# Fitting a helical minibinder to a DUF177 protein

A tryptophan on a hydrophobic helix near the C-terminus is the landmark of this site on a DUF177 domain-containing protein from Verrucomicrobiota. A second target helix offers two adjacent leucines bordered by acidic residues. The binder, a 70-residue helical miniprotein, spans both patches. All structures and binding outcomes described here are computed, not measured.

Target sequence: MKIKTASLSAEPFRVKEILQPAILGLNEPAAHAKDPIAIDLTLYLVDDLVVGSGRVETAVELQCGRCCRWLDWPIRLPDFQLRIRPPLPLWIDLTPFIREDILLALPMVAVCDERTAKGCFTDGIRALSETDVQQSIHGRDIWGILERFERNR

Starting binder: NKSIEEIEKEVPEDEKRRFEKILKAIEKIRAAKEGSPEYYMYLELLERLLEGASPELIEKIIEVVKLLSQ

Computed backbone of the complex, before any changes:
């Protein structure tokens, strides 16, 4: 989702769009992006700073960590915010900002509600299905990333 | 030695939201199986969040990661 920077001013610029679930780039076996992503944002350009706020709504499918059933998991971000500092590109891509907040809103482990008629298994069925995943050509880790930024100041 | 809460107090006010997002990304990475798709997905997210961070914020994140490595 791209916006011309020249279209922005101190006046409110409304962005009300439906994005494809594929923008989430979910490549994990326990999560599926299936629902459209509804965004309703207002953008401003003030002193070369782009400021945006609004709401983001979608849902994903998450596999229950106990019973392996697929759950509809609503994601509602009523206080979505973004800021873009100069230098500003000719086109601003909103997609990365939306993707970030949705991915960070996913739970560490999804579990089904035991209130359902079928219930979730409580016998400690462990998710033993592990997927072998090919490694990158080198061991990227948190510290390796941080060292690059420490030197760049 | 400082706690993570004390480090957060030293984060610039306009970057506290980013600090919280970075901490959450780190938590996701540490919980993910190394080498899994989710591990690399959250590493990429961490990299993006750091690209927008001030040098002061990066310094605070380094302090947090050092604490977590103990």
């Amino acid at each position: 989702m791209k916006i011309k920077t020249a279209s922005l001013s101190a006046e409110p610029f409304r962005v009300k769009e439906i994005l494809q679930p594929a923008i989430l780039g979910l490549n994990e076996p326990a999560a599926h992006a299936k629902d459209p992503i509804a965004i309703d944002l207002t953008l401003y350009l003030v002193d070369d700073l782009v400021v945006g706020s609004g709401r983001v709504e979608t849902a994903v499918e998450l596999q229950c960590g106990r019973c392996c059933r697929w759950l509809d998991w609503p994601i509602r971000l009523p206080d979505f915010q973004l800021r873009i500092r100069p230098p500003l590109p000719l086109w601003i891509d909103l997609t990365p900002f939306i993707r970030e907040d949705i991915l960070l809103a996913l739970p560490m482990v999804a579990v089904c509600d035991e209130r359902t008629a079928k219930g979730c298994f409580t016998d400690g069925i462990r998710a033993l299905s592990e997927t072998d995943v090919q490694q990158s050509i080198h061991g990227r880790d948190i510290w390796g990333i941080l060292e690059r930024f420490e030197r760049n100041r | 030695n400082k706690s993570i809460e004390e480090i957060e107090k030293e984060v610039p006010e306009d970057e506290k939201r980013r600090f919280e997002k970075i901490l959450k990304a780190i938590e996701k990475i540490r919980a993910a199986k190394e080498g899994s798709p989710e591990y690399y997905m959250y590493l990429e997210l961490l990299e993006r969040l750091l690209e927008g961070a001030s040098p002061e914020l990066i310094e605070k994140i380094i302090e947090v990661v050092k604490l977590l490595s103990q």

Each step alters the working design, meaning the best binder so far, and is judged against it. Substitutions carry forward only where stated.

## Step 1: E59→D

Binder E59, on helix 4, has no steady partner on the target. Shortening it leaves predicted affinity about the same. The aspartate forms a salt bridge with target R153, while binder I26 loses contact with target I142, so gain and loss may cancel.

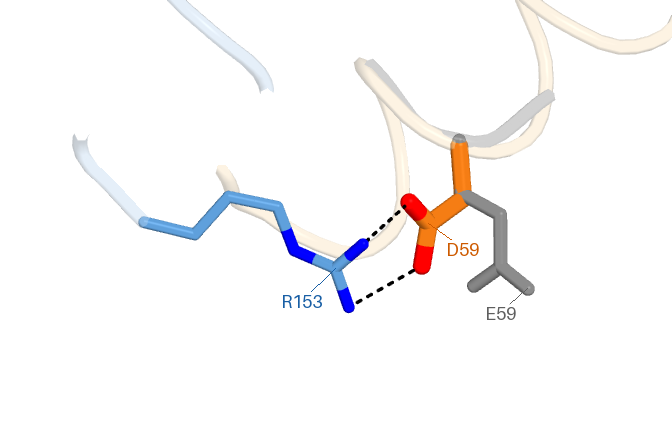
E59→D beside target R153, with the old side chain gray, the new one orange and target residues blue. Dashes in these pictures mark polar contacts in a single prediction; the text counts only contacts that most of the models share.

## Step 2: E51→M

On helix 3, binder E51 rests against target F149. Predicted affinity holds steady with methionine. It meets the same ring, suggesting that this contact gains little from a more hydrophobic side chain.

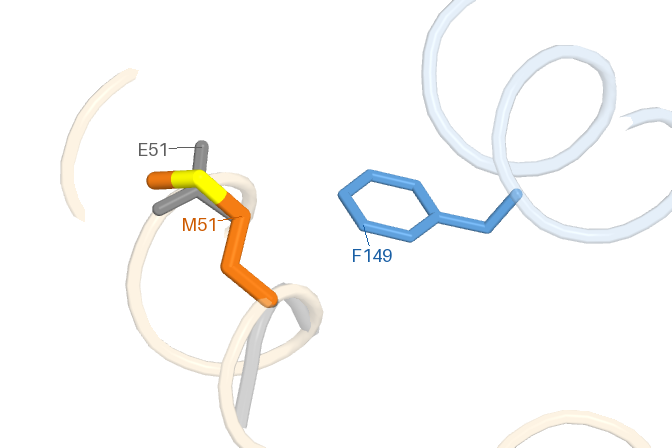
E51→M beside target F149.

## Step 3: D14→E

D14, in a binder loop, forms a salt bridge with target R85. Lengthening it makes no real difference to predicted affinity. The bridge goes, as does binder I26's contact with target I142, but the backbone of binder G52 now hydrogen-bonds to R85, perhaps compensating.

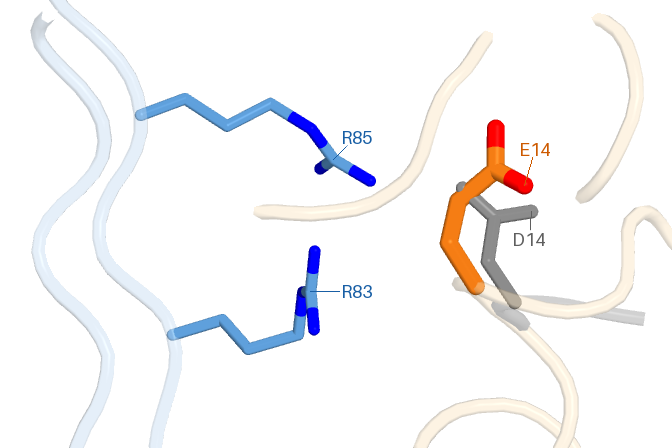
D14→E with target R83 and R85.

## Step 4: S36→F/Y42→I

Binder loop residue S36 makes no lasting contact, whereas Y42, on helix 3, lies against target L103 and hydrogen-bonds to its backbone. Predicted affinity falls sharply, and the binder can no longer be placed reliably. Isoleucine cannot supply that bond, making it the likelier culprit, though the phenylalanine may contribute.

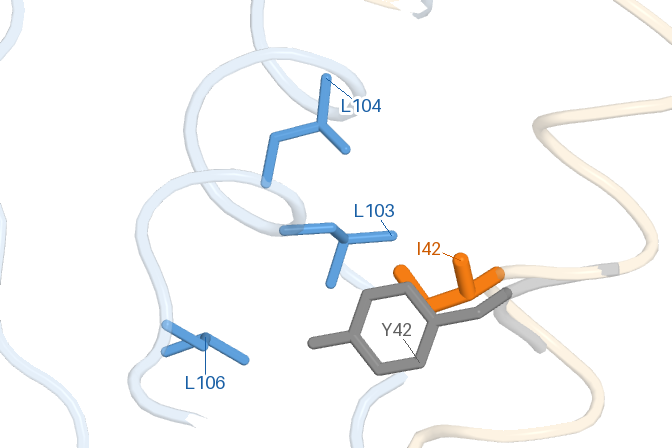
Y42→I with target L103, L104 and L106.

## Step 5: K21→E/R48→M

Binder K21, on helix 2, pairs with target D101 and leans on L104; binder R48, on helix 3, touches target P96. The result is a large fall in predicted affinity, with no trustworthy model of the complex. A glutamate facing D101 plausibly turns attraction into repulsion, but the two effects cannot be separated.

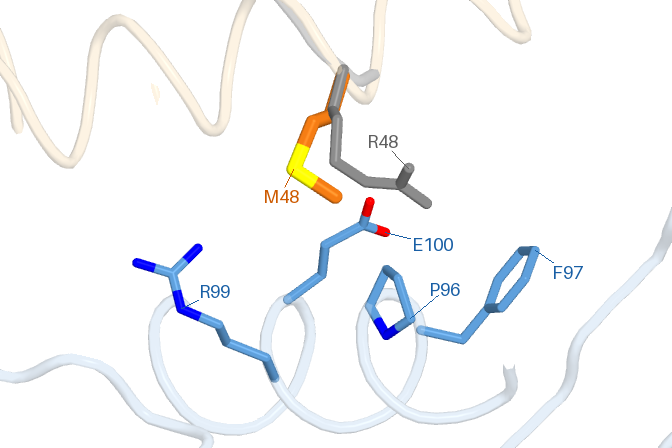
R48→M, overlaid on the earlier design's pose, with target P96, F97, R99 and E100.

## Step 6: E27→I/Y42→S

Binder E27, on helix 2, contacts target M108, while binder Y42 holds target L103. Predicted affinity falls steeply, and the binding arrangement becomes uncertain. Serine keeps a hydroxyl but is probably too short to deliver it to the target backbone. The isoleucine's share is unknown.

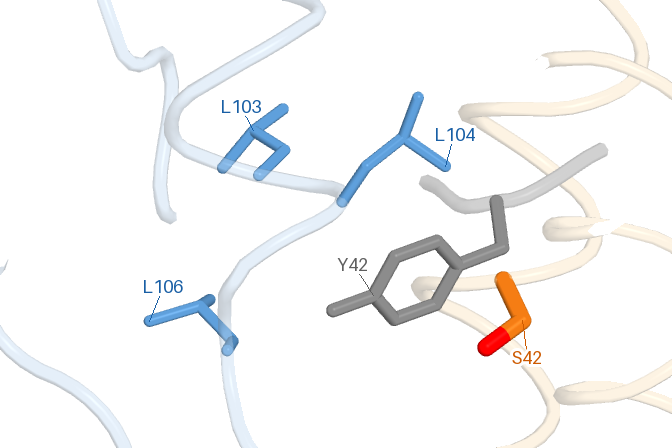
Y42→S with target L103, L104 and L106.

## Step 7: I26→S/L45→Y

I26, on binder helix 2, touches target I142, and L45, on binder helix 3, sits against target E100 and L104. Together these substitutions bring a large fall in predicted affinity and leave no convincing placement. Serine removes hydrophobic surface and tyrosine may overcrowd its space; either could be responsible.

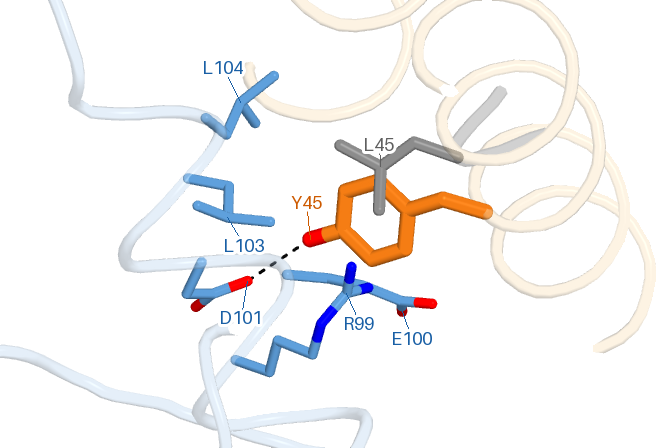
L45→Y among target R99, E100, D101, L103 and L104.

## Step 8: Y42→H

Here binder Y42, the partner of target L103 and its backbone, changes alone. Predicted affinity falls a long way. Histidine only grazes L103 and loses the hydrogen bond, and a new bond from binder K24 to the target L104 backbone does not make up for it. The site seems to need tyrosine's bulk and reach, which isoleucine and serine also lack.

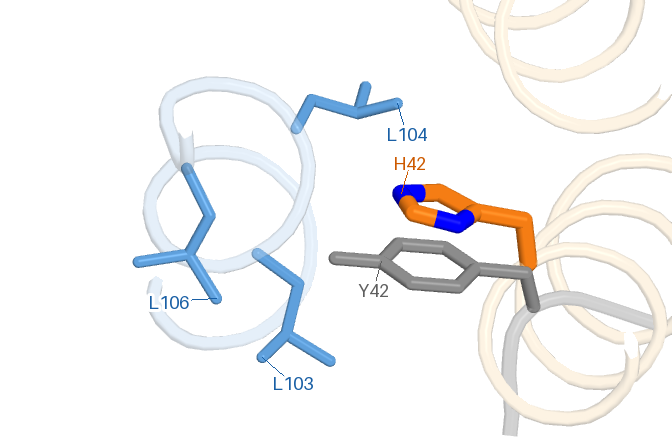
Y42→H with target L103, L104 and L106.

## Step 9: R17→K/E51→Y

Binder R17, on helix 2, hydrogen-bonds to target Q81 and the D79 backbone; binder E51 lies on target F149. With both replaced, predicted affinity falls. Lysine still touches Q81 but makes neither bond, while tyrosine stays on F149. Binder Y40 gains target I137, and binder K24 and I26 lose their contacts. Losing arginine's branched hydrogen-bonding head is a plausible cause, although this pair does not isolate it.

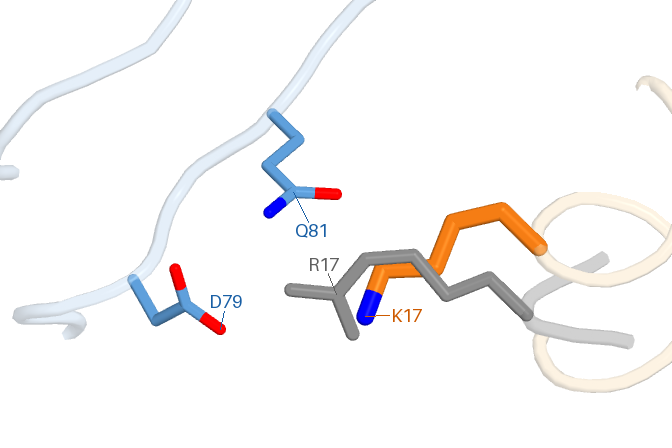
R17→K with target D79 and Q81.

## Step 10: K24→R/E34→P

Binder K24, on helix 2, rests on target L104, and binder loop residue E34 only brushes target Q135. Predicted affinity rises, and both substitutions enter the working design. R24 keeps the contact and hydrogen-bonds to the target backbone at L104 and L106, while binder K28 gains a bond to the backbone of target P107. Arginine suits exposed carbonyls, which may explain the gain, but P34, despite having no steady contact, could help by stiffening its loop.

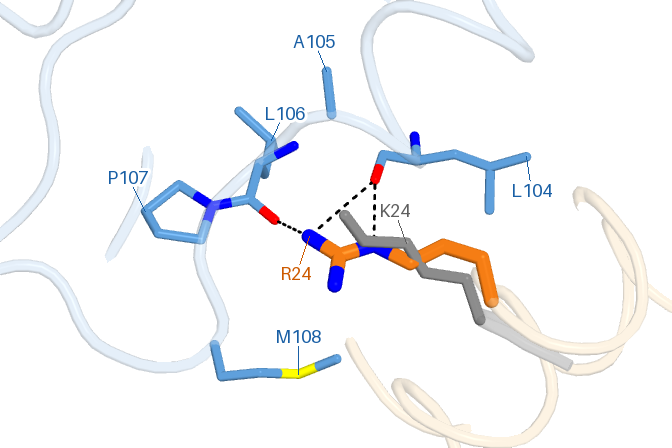
K24→R along target L104, A105, L106, P107 and M108.

## Step 11: M41→V

From helix 3, binder M41 reaches target L26 and L103. Predicted affinity falls with valine, which merely skims target E28, R99 and L103. It is probably too short to span the two leucines.

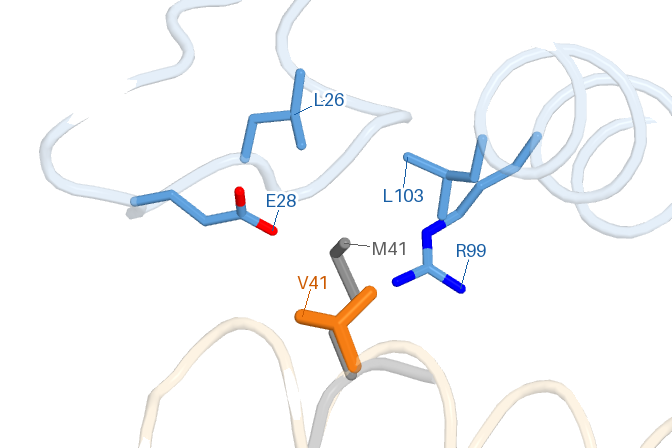
M41→V with target L26, E28, R99 and L103.

## Step 12: K28→M

Binder K28, on helix 2, lies against target M108 and hydrogen-bonds to the backbone of L106 and P107. With methionine, predicted affinity rises, so the working design takes it on. Both bonds vanish, but M28 keeps the M108 contact and binder A31 joins in. Hydrophobic packing here may be worth more than bonds that require partly burying a charge.

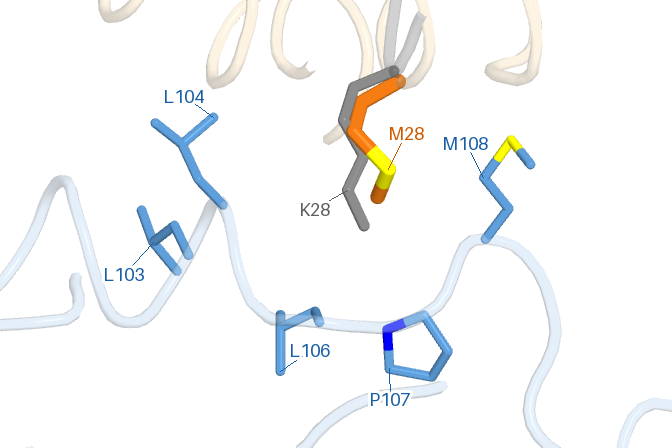
K28→M with target L103, L104, L106, P107 and M108.

## Step 13: R17→T

In the working design, R17 bonds to the target D79 backbone and lies along Q81. Threonine makes predicted affinity fall. It holds no steady contact, presumably because it cannot reach, which agrees with the suspicion raised by lysine.

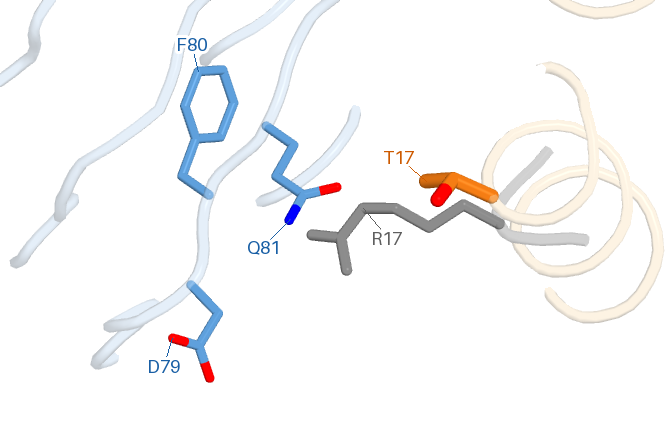
R17→T with target D79, F80 and Q81.

## Step 14: L45→I

Binder L45 now nestles among target E100, L103 and L104. Predicted affinity rises with its isomer, which is carried forward. I45 touches the same residues, so the contacts do not explain the gain; its different branching may simply fit more snugly.

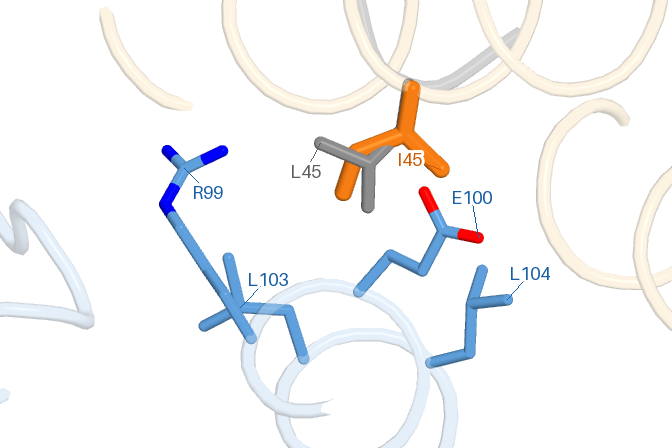
L45→I with target R99, E100, L103 and L104.

## Step 15: K21→L

Binder K21 offers its charge to target D101 and its carbon chain to L104. Predicted affinity falls heavily, and no dependable binding geometry emerges. Leucine keeps the hydrophobic character but cannot form the salt bridge, so the positive charge appears important, consistent with the earlier glutamate variant.

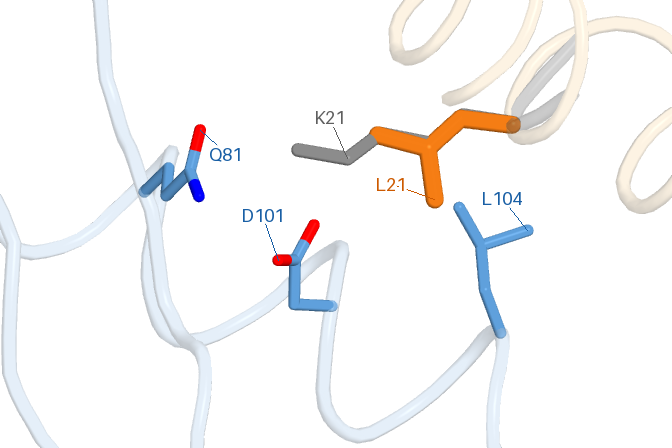
K21→L, overlaid on the earlier design's pose, with target Q81, D101 and L104.

## Step 16: E47→M/R48→H

On helix 3, binder E47 pairs with target R148 and touches I145 and F149. Binder R48 now pairs with target E100 and covers P96 and F97. Predicted affinity is essentially unchanged, and the working design stands. M47 retains only I145, while H48 keeps its neighbours and hydrogen-bonds to E100. Binder L49 gains target E100, but binder Y39, Y40 and L43 lose contacts with target R140 or D141. Both salt bridges seem replaceable, at least in this combination.

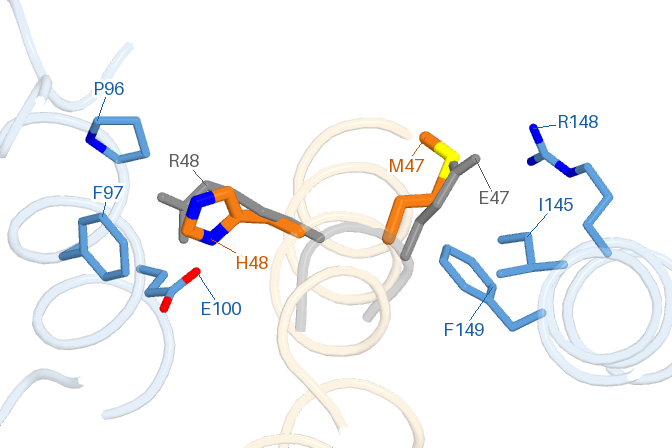
E47→M/R48→H with target P96, F97, E100, I145, R148 and F149.

## The resulting design

The best design carries K24→R/K28→M/E34→P/L45→I. Its predicted affinity is far above that of the start, and its interface is modelled with confidence.

Final binder: NKSIEEIEKEVPEDEKRRFEKILRAIEMIRAAKPGSPEYYMYLEILERLLEGASPELIEKIIEVVKLLSQ

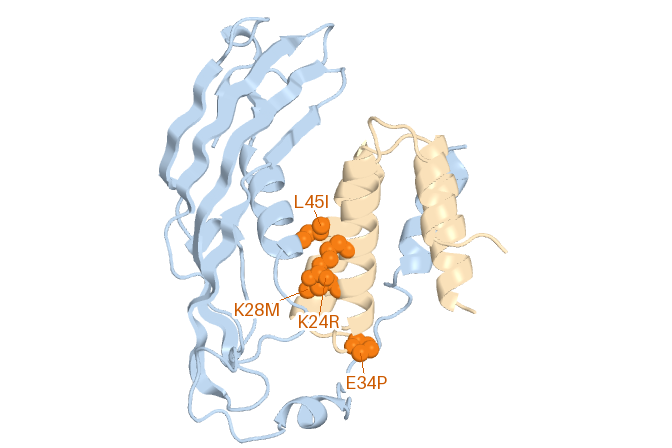
The final complex, with the target pale blue, the binder pale orange and side chains that differ from the start as orange spheres.

## What this target wants

The predictions favor a close fit around target L103 and L104: tyrosine at binder position 42 to reach the backbone, a long hydrophobic side chain at 41, and isoleucine at 45. Along binder helix 2, they favor lysine at 21 opposite target D101, arginine at 17 for target D79 and Q81, and methionine at 28 against target M108. Arginine at binder position 24 adds bonds to the target backbone, though its predicted benefit is seen only together with P34.

The target's tryptophan helix, including I142, W143, L146 and F149, is covered by hydrophobic binder residues such as L43, L46, L50, I62 and V65, whose importance remains untested.

The changes tried at binder positions 14, 47, 48, 51 and 59 bring no predicted gain. The predictions argue against shrinking binder Y42, M41 or R17, removing the charge of K21, or combining a small polar residue at 26 with a bulky ring at 45.